The starting design is an 81-residue helical minibinder set against a collagen-like protein from Bacillaceae.

Target sequence: MDHCPHCCECYWCKLQRRIRGPCGKQGPPGPKGERGEQGPAGPPGTIATAYGFAYSPSKSTQNGIVKFTVAGPLQEFELIPEGLKALKTGVYQITYKVTVNEEGATSNSAKFQLVVNDSINIGSSMTETRTSANLYTTQLFSLLENDVVKLVAAMPQGLSYSLPALQIIQVG

Starting binder: GPFYTFDKNNPKHLLDLFRRGSYFLLQQGLITEEEVEEIGEEFLELVDEGNFDEAYELIMDQFEGEDNEDEFDEYVKELFQ

Co-folded model of the target and the binder:
Amino acid sequence: MDHCPHCCECYWCKLQRRIRGPCGKQGPPGPKGERGEQGPAGPPGTIATAYGFAYSPSKSTQNGIVKFTVAGPLQEFELIPEGLKALKTGVYQITYKVTVNEEGATSNSAKFQLVVNDSINIGSSMTETRTSANLYTTQLFSLLENDVVKLVAAMPQGLSYSLPALQIIQVG
Amino acid sequence: GPFYTFDKNNPKHLLDLFRRGSYFLLQQGLITEEEVEEIGEEFLELVDEGNFDEAYELIMDQFEGEDNEDEFDEYVKELFQ
């Protein structure tokens, strides 16, 4: 299920194109003349572990998707504007941290939650505070190939957040 | 607020429901890849035509079997609440 066996017209390829948007521009036509030198054989028994890390050094008071602007280590993940995109189906430990600061009077909590794509809330990841705090949660969650993990903030007047960080590590 | 609620009139939500429902049933051995492909071809066509109610009903009718109805409903409920 995770990989299409090189059939661009199969259901799975069609589904992936709808999730990712249209495939990129059509590549150049046909192979060149002679075949190039064959690359070395891959290492035997290598297990590709997927992981990703990103954070932002910036402070924000805005609602919506938390922006991560600094990539840490990435393997089988991409940092995109909305968050971290998984390139491999698996079971992941997903962790975030964010620092919330008091800036003025507030009547409501700041709330944070992980979401997958634009349809799934990871309910166990909900954190909130009405005052200065470091908010943190970790949980396991299954991700499918091309899932985008986002951190979303609901910010009241009087609070800001800084140093949001998102870490995702494959464990299964 | 900024958090999501499942909306069967949103094609991205329908696509996610189909992907996760089919993955769940495949992992449980309750559906075959050929069955998922056949249902998926019809599902994608309905979504393209804007027939979102029919697309949703196709998922629920095809993925809820006699022996897996409760398991699928609980799975969907956990993911899309």
């Amino acid at each position: 299920m995770d990989h299409c066996p090189h059939c661009c017209e199969c259901y799975w390829c069609k589904l992936q194109r709808r999730i990712r948007g249209p495939c990129g521009k059509q590549g150049p036509p046909g192979p060149k003349g002679e075949r190039g030198e064959q690359g070395p054989a891959g290492p035997p028994g290598t297990i590709a572990t997927a992981y990703g890390f990103a954070y932002s050094p910036s402070k924000s008071t805005q609602n919506g998707i938390v922006k991560f602007t600094v990539a840490g280590p990435l393997q089988e993940f991409e940092l995109i504007p909305e968050g971290l995109k998984a390139l491999k189906t698996g079971v992941y430990q997903i962790t975030y941290k964010v620092t919330v600061n008091e800036e003025g009077a507030t009547s409501n909590s700041a709330k944070f939650q992980l979401v997958v794509n634009d349809s799934i809330n990871i309910g166990s990841s909900m954190t909130e505070t009405r005052t200065s705090a470091n908010l943190y949660t970790t949980q396991l969650f299954s991700l499918l190939e091309n899932d985008v993990v986002k951190l979303v903030a609901a910010m009241p007047q009087g609070l800001s957040y800084s140093l949001p960080a998102l870490q995702i590590i494959q464990v299964g | 607020g900024p958090f999501y609620t499942f909306d069967k009139n949103n094609p991205k939500h329908l696509l996610d429901l189909f992907r996760r429902g089919s993955y769940f049933l495949l992992q449980q051995g309750l559906i075959t890849e050929e069955e998922v492909e056949e249902i998926g071809e019809e599902f994608l066509e309905l979504v393209d035509e804007g027939n979102f109610d029919e697309a949703y009903e196709l998922i629920m009718d095809q993925f809820e079997g006699e022996d897996n109805e409760d398991e699928f409903d609980e799975y969907v409920k956990e993911l899309f609440q």

The binder's opening loop lies on the target's strands, helix 1 spans those strands and a target helix, and helix 2 runs beside that helix. The binder's last residues rest near target I120 and F141. All structures and binding outcomes here are computed, not measured.

## Round 1

Problem: Binder P2 and F3 lie against target V152 and A154, with F3 also reaching M126 and its surroundings. Binder R20 forms a salt bridge with target D147. Is P2L+F3S+R20L predicted to bind more poorly than the start?

Solution: Yes, far more poorly, and no reliable pose emerges. Losing the aromatic ring, the charge pair or both could be responsible.

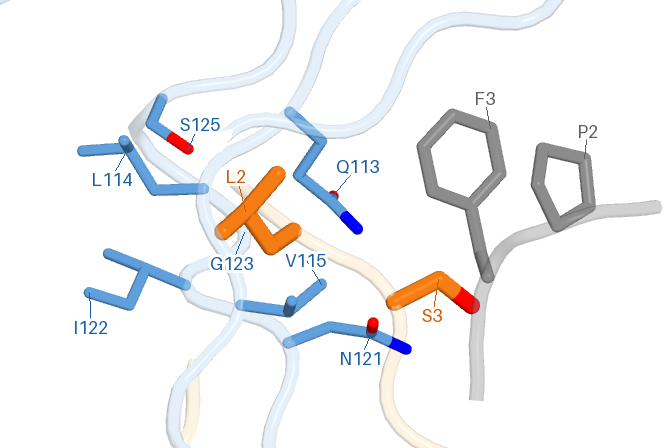
F3S and P2L, laid onto the earlier pose near target Q113, V115 and N121, with old side chains gray, new ones orange and target residues blue. The close-ups each come from a single predicted structure, whose polar contacts are dashed; the discussion ignores those that don't recur across predictions.

## Round 2

Problem: Binder R19 touches target L15, I19 and L144, hydrogen-bonds to the E145 backbone and pairs with D147. Binder Y23 rests on target T89 and L144. Does R19Y+Y23W sacrifice predicted binding strength?

Solution: Yes, it does. The variant's placement is uncertain, but tyrosine cannot form arginine's salt bridge, which may contribute.

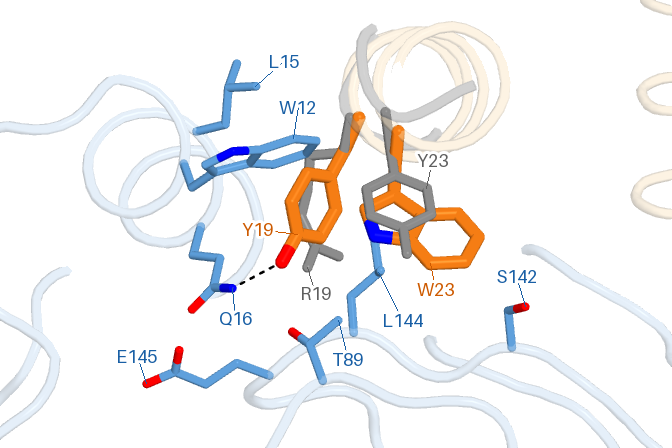
R19Y and Y23W beside target L15, T89 and L144.

## Round 3

Problem: Binder R20 meets target I120, L144 and D147, and binder Y23 meets target T89 and L144. How does R20Q+Y23F affect the computed favorability of binding?

Solution: It goes down, leaving no dependable pose. Glutamine lacks the positive charge and phenylalanine the hydroxyl, and this round alone cannot separate their effects.

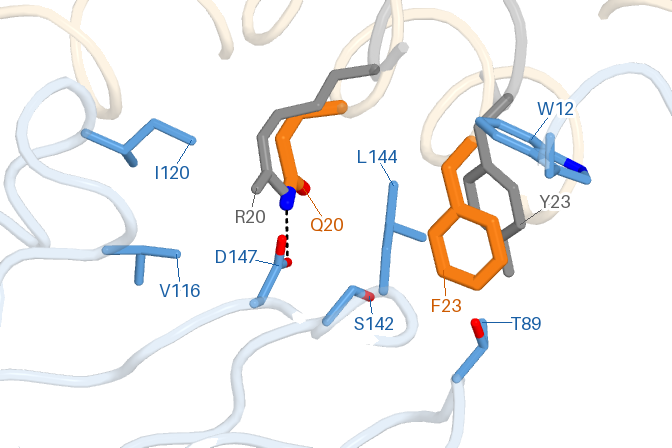
R20Q and Y23F near target T89, L144 and D147.

## Round 4

Problem: Binder R19 links target L15 in the helix to E145 and D147. What is the expected affinity change for R19H?

Solution: A large decrease, with no well-defined pose. Histidine is shorter and mostly neutral, so it probably cannot replace arginine's reach or charge.

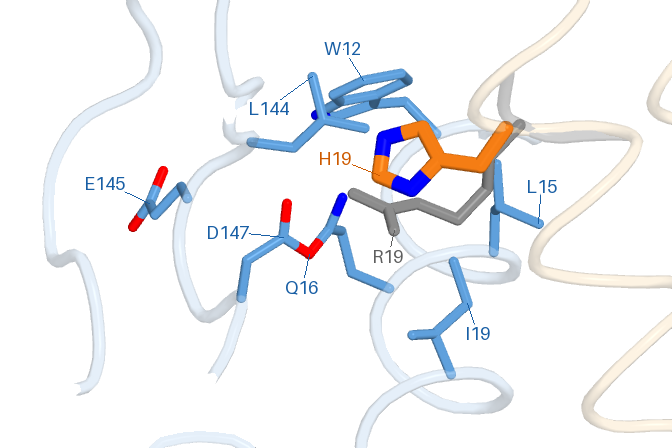
R19H near target L15, E145 and D147.

## Round 5

Problem: Binder R19 pairs with target D147, while binder L26 has no consistent partner. Is R19M+L26Y a poorer predicted binder than the start?

Solution: Yes, much poorer, and it cannot be placed reliably. Methionine mimics arginine's greasy stem but not its charged tip, a plausible cause, although L26Y may also matter.

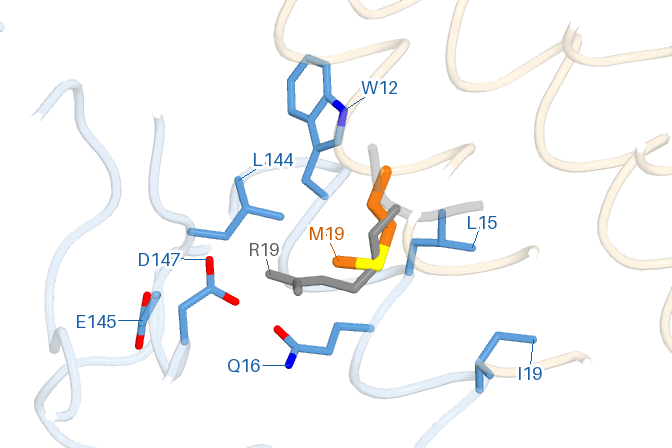
R19M among target L15, L144 and D147.

## Round 6

Problem: Binder R19 lies along target L144 and reaches D147. Does R19Y alone sacrifice modelled binding strength?

Solution: Yes, a great deal, and the pose is unresolved. A ring seems a poor substitute for arginine here. The smaller loss in round 2 hints that Y23W partly compensates.

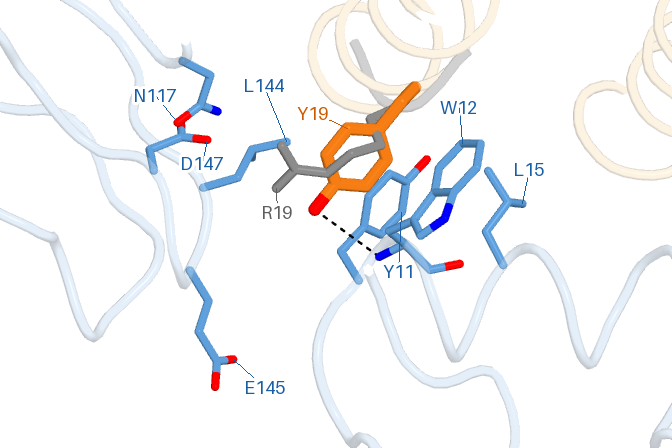
R19Y near target L15, L144 and D147.

## Round 7

Problem: Binder K12 grazes target D118, and binder L44, in helix 2, leans on target Y11, K14 and R18. How does K12N+L44E affect the predicted favorability of binding?

Solution: It goes up, making this the best design so far. Binder N12 still grazes target D118 and binder E44 holds no steady contact. Elsewhere, binder D16 gains target I120, while binder R19 loses target I19. These contacts do not clearly explain the gain, though glutamate may suit the positive charge of target K14 and R18.

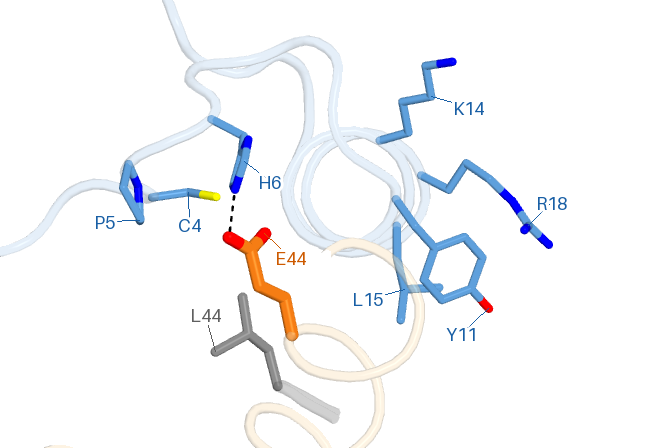
L44E near target Y11, K14 and R18.

## Round 8

Problem: Binder P2 now touches target A154, and binder N12 brushes target D118. Binder L79 sits on target I120 and F141, its backbone hydrogen-bonded to that of N121. What affinity change is expected for P2L+N12Y+L79K?

Solution: A large decrease. Binder L2 adds target N63 and binder Y12 finds no regular partner, while binder K79 keeps only target F141. Placing a charge on a hydrophobic patch is a likely cost, though not an isolated one.

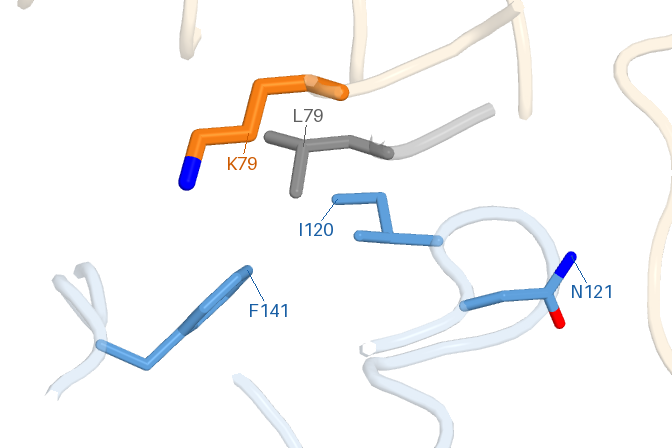
L79K beside target I120, N121 and F141.

## Round 9

Problem: Binder H13 hydrogen-bonds to the target D118 backbone and touches S119. Binder F80 covers target S119 and I120. Is H13S+F80I predicted to bind more poorly than the best design so far?

Solution: Yes, far more poorly, with no trustworthy pose. Both changes replace rings with smaller side chains, which may leave this stretch of target poorly covered.

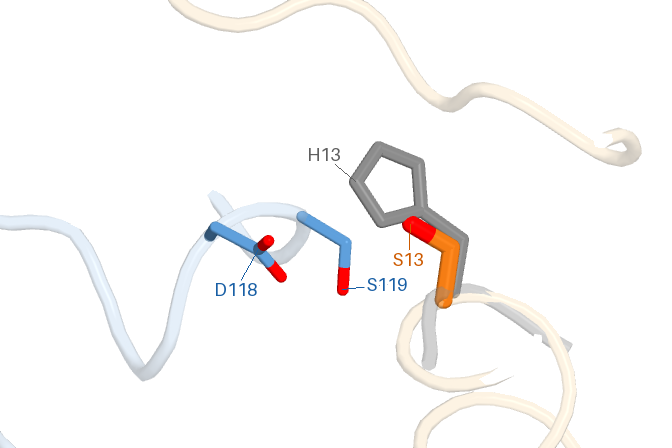
H13S, laid onto the earlier pose, beside target D118 and S119.

## Round 10

Problem: Binder Y23 now contacts target T89, S142 and L144. Does Y23F sacrifice predicted binding strength?

Solution: No, strength is roughly preserved, though the change is not kept. Binder F23 retains target T89 and L144, so the hydroxyl appears dispensable. That points to R20Q as the likelier cause of the loss in round 3.

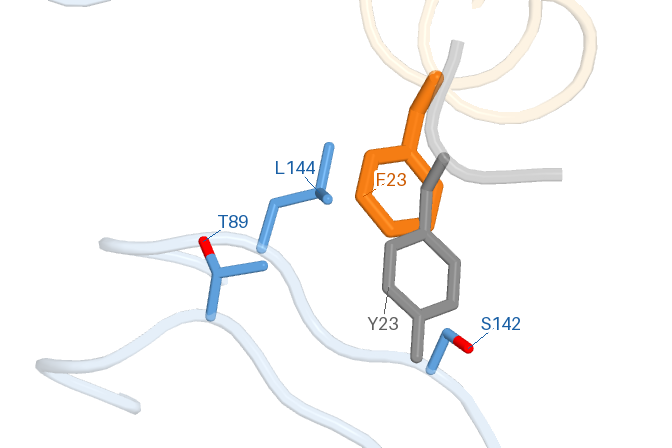
Y23F with target T89, S142 and L144.

## Round 11

Problem: Binder P2 touches target A154, and binder F80 target S119 and I120. Binder R20 lies on target I120 and F141, bonding with D147 and the S142 backbone. How does P2V+R20L+F80Y affect the computed favorability of binding?

Solution: It falls sharply, and no convincing pose remains. Leucine cannot make arginine's polar bonds, a possible cause shared with round 1, but position 2 also changes both times.

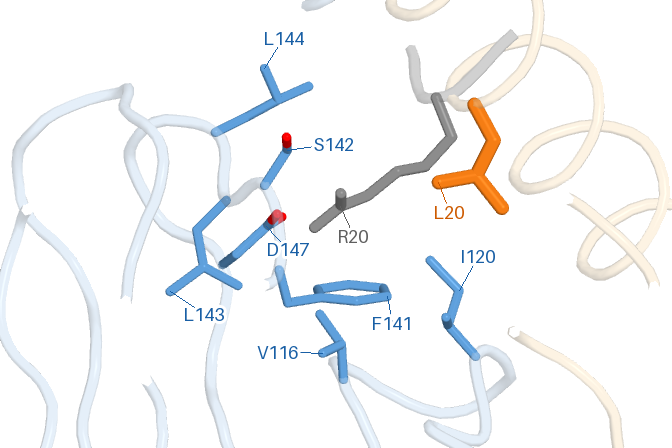
R20L near target I120, S142 and D147.

## Round 12

Problem: Binder E64 sits in a loop without lasting target contact. What is the expected affinity change for E64R?

Solution: An increase, and the change is carried forward. R64 has no lasting contact either, so contacts do not explain it. Reducing the acidic binder's net negative charge might help at long range.

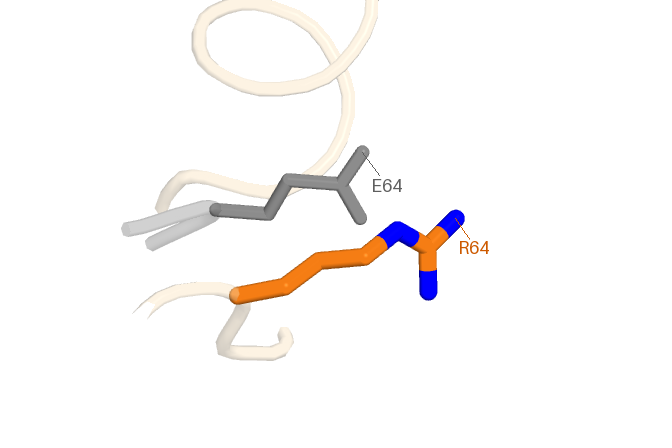
E64R, with no target residue close enough to draw.

## Round 13

Problem: Binder Q28, V36 and Q62, in helices 1, 2 and 3 respectively, currently have no stable target partners. Is Q28R+V36A+Q62E a poorer predicted binder than the best design so far?

Solution: No, it is predicted to bind better, and all three changes stay. Binder A36 just brushes target Y11 and the others remain unengaged, leaving the reason unclear.

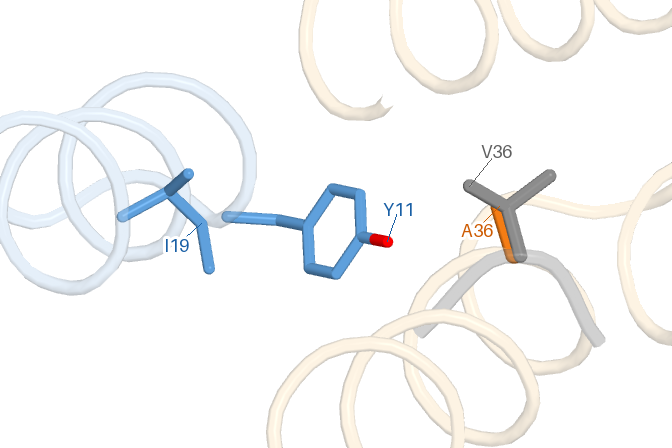
V36A near target Y11 and I19.

## Round 14

Problem: In helix 2, binder E33 makes no regular contact and binder A36 skims target Y11. Does E33F+A36M sacrifice modelled binding strength?

Solution: No, it improves, and both changes are kept. Binder F33 settles against target M1, H3 and W12, and binder M36 against target Y11 and W12. Binder N12 also gains hydrogen bonds to target R20 and G21. Together, the larger nonpolar side chains probably bury the target helix's aromatic face.

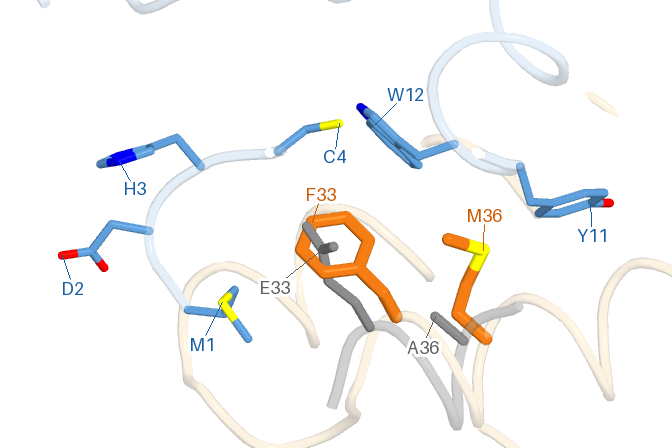
E33F and A36M with target M1, H3, Y11 and W12.

## Round 15

Problem: Binder R20 engages target I120, S142, L144 and D147, and binder L79 engages target I120, N121 and F141. How does R20F+L79Y affect the predicted favorability of binding?

Solution: It drops steeply. Both rings keep the hydrophobic contacts, but the salt bridge to target D147 and the hydrogen bonds to the S142 and N121 backbones disappear. Packing alone apparently cannot replace them.

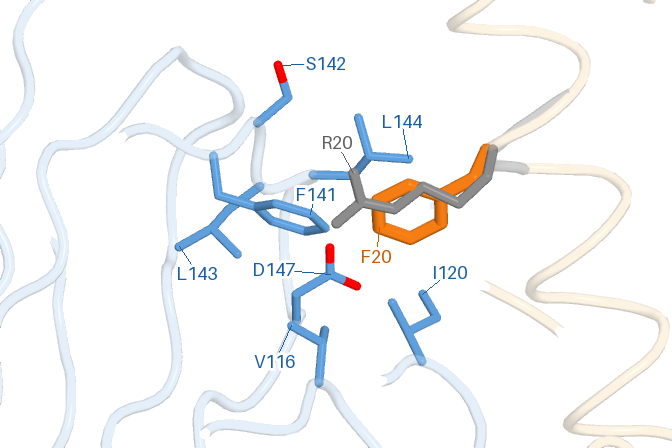
R20F among target I120, L144 and D147.

## What the target favors

The best design overall comes from round 14. It carries K12N+Q28R+E33F+V36M+L44E+Q62E+E64R and is predicted to bind far better than the start.

Final binder: GPFYTFDKNNPNHLLDLFRRGSYFLLQRGLITFEEMEEIGEEFEELVDEGNFDEAYELIMDEFRGEDNEDEFDEYVKELFQ

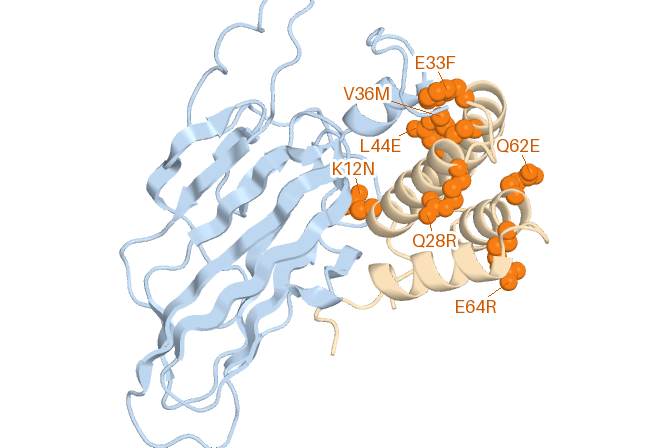
The final complex, with the target pale blue, the binder pale orange and side chains that differ from the start as orange spheres.

The predictions favor arginine at binder positions 19 and 20, with stems against target L144 and charged tips at D147. The evidence is most direct for position 19, since position 20 never changes alone. Binder position 23 accepts tyrosine or phenylalanine.

Along the target's strands, the favored design keeps binder F3, Y4, H13, L79 and F80, though none is tested singly. At the target helix, predictions favor bulky nonpolar residues at binder positions 33 and 36, covering target Y11 and W12. Acidic side chains fit nearby: in the final model, binder E44 and D48 both pair with target R18.

The predictions argue against removing either central arginine and, less directly, against shrinking the rings that face the strands or putting a charge at binder position 79.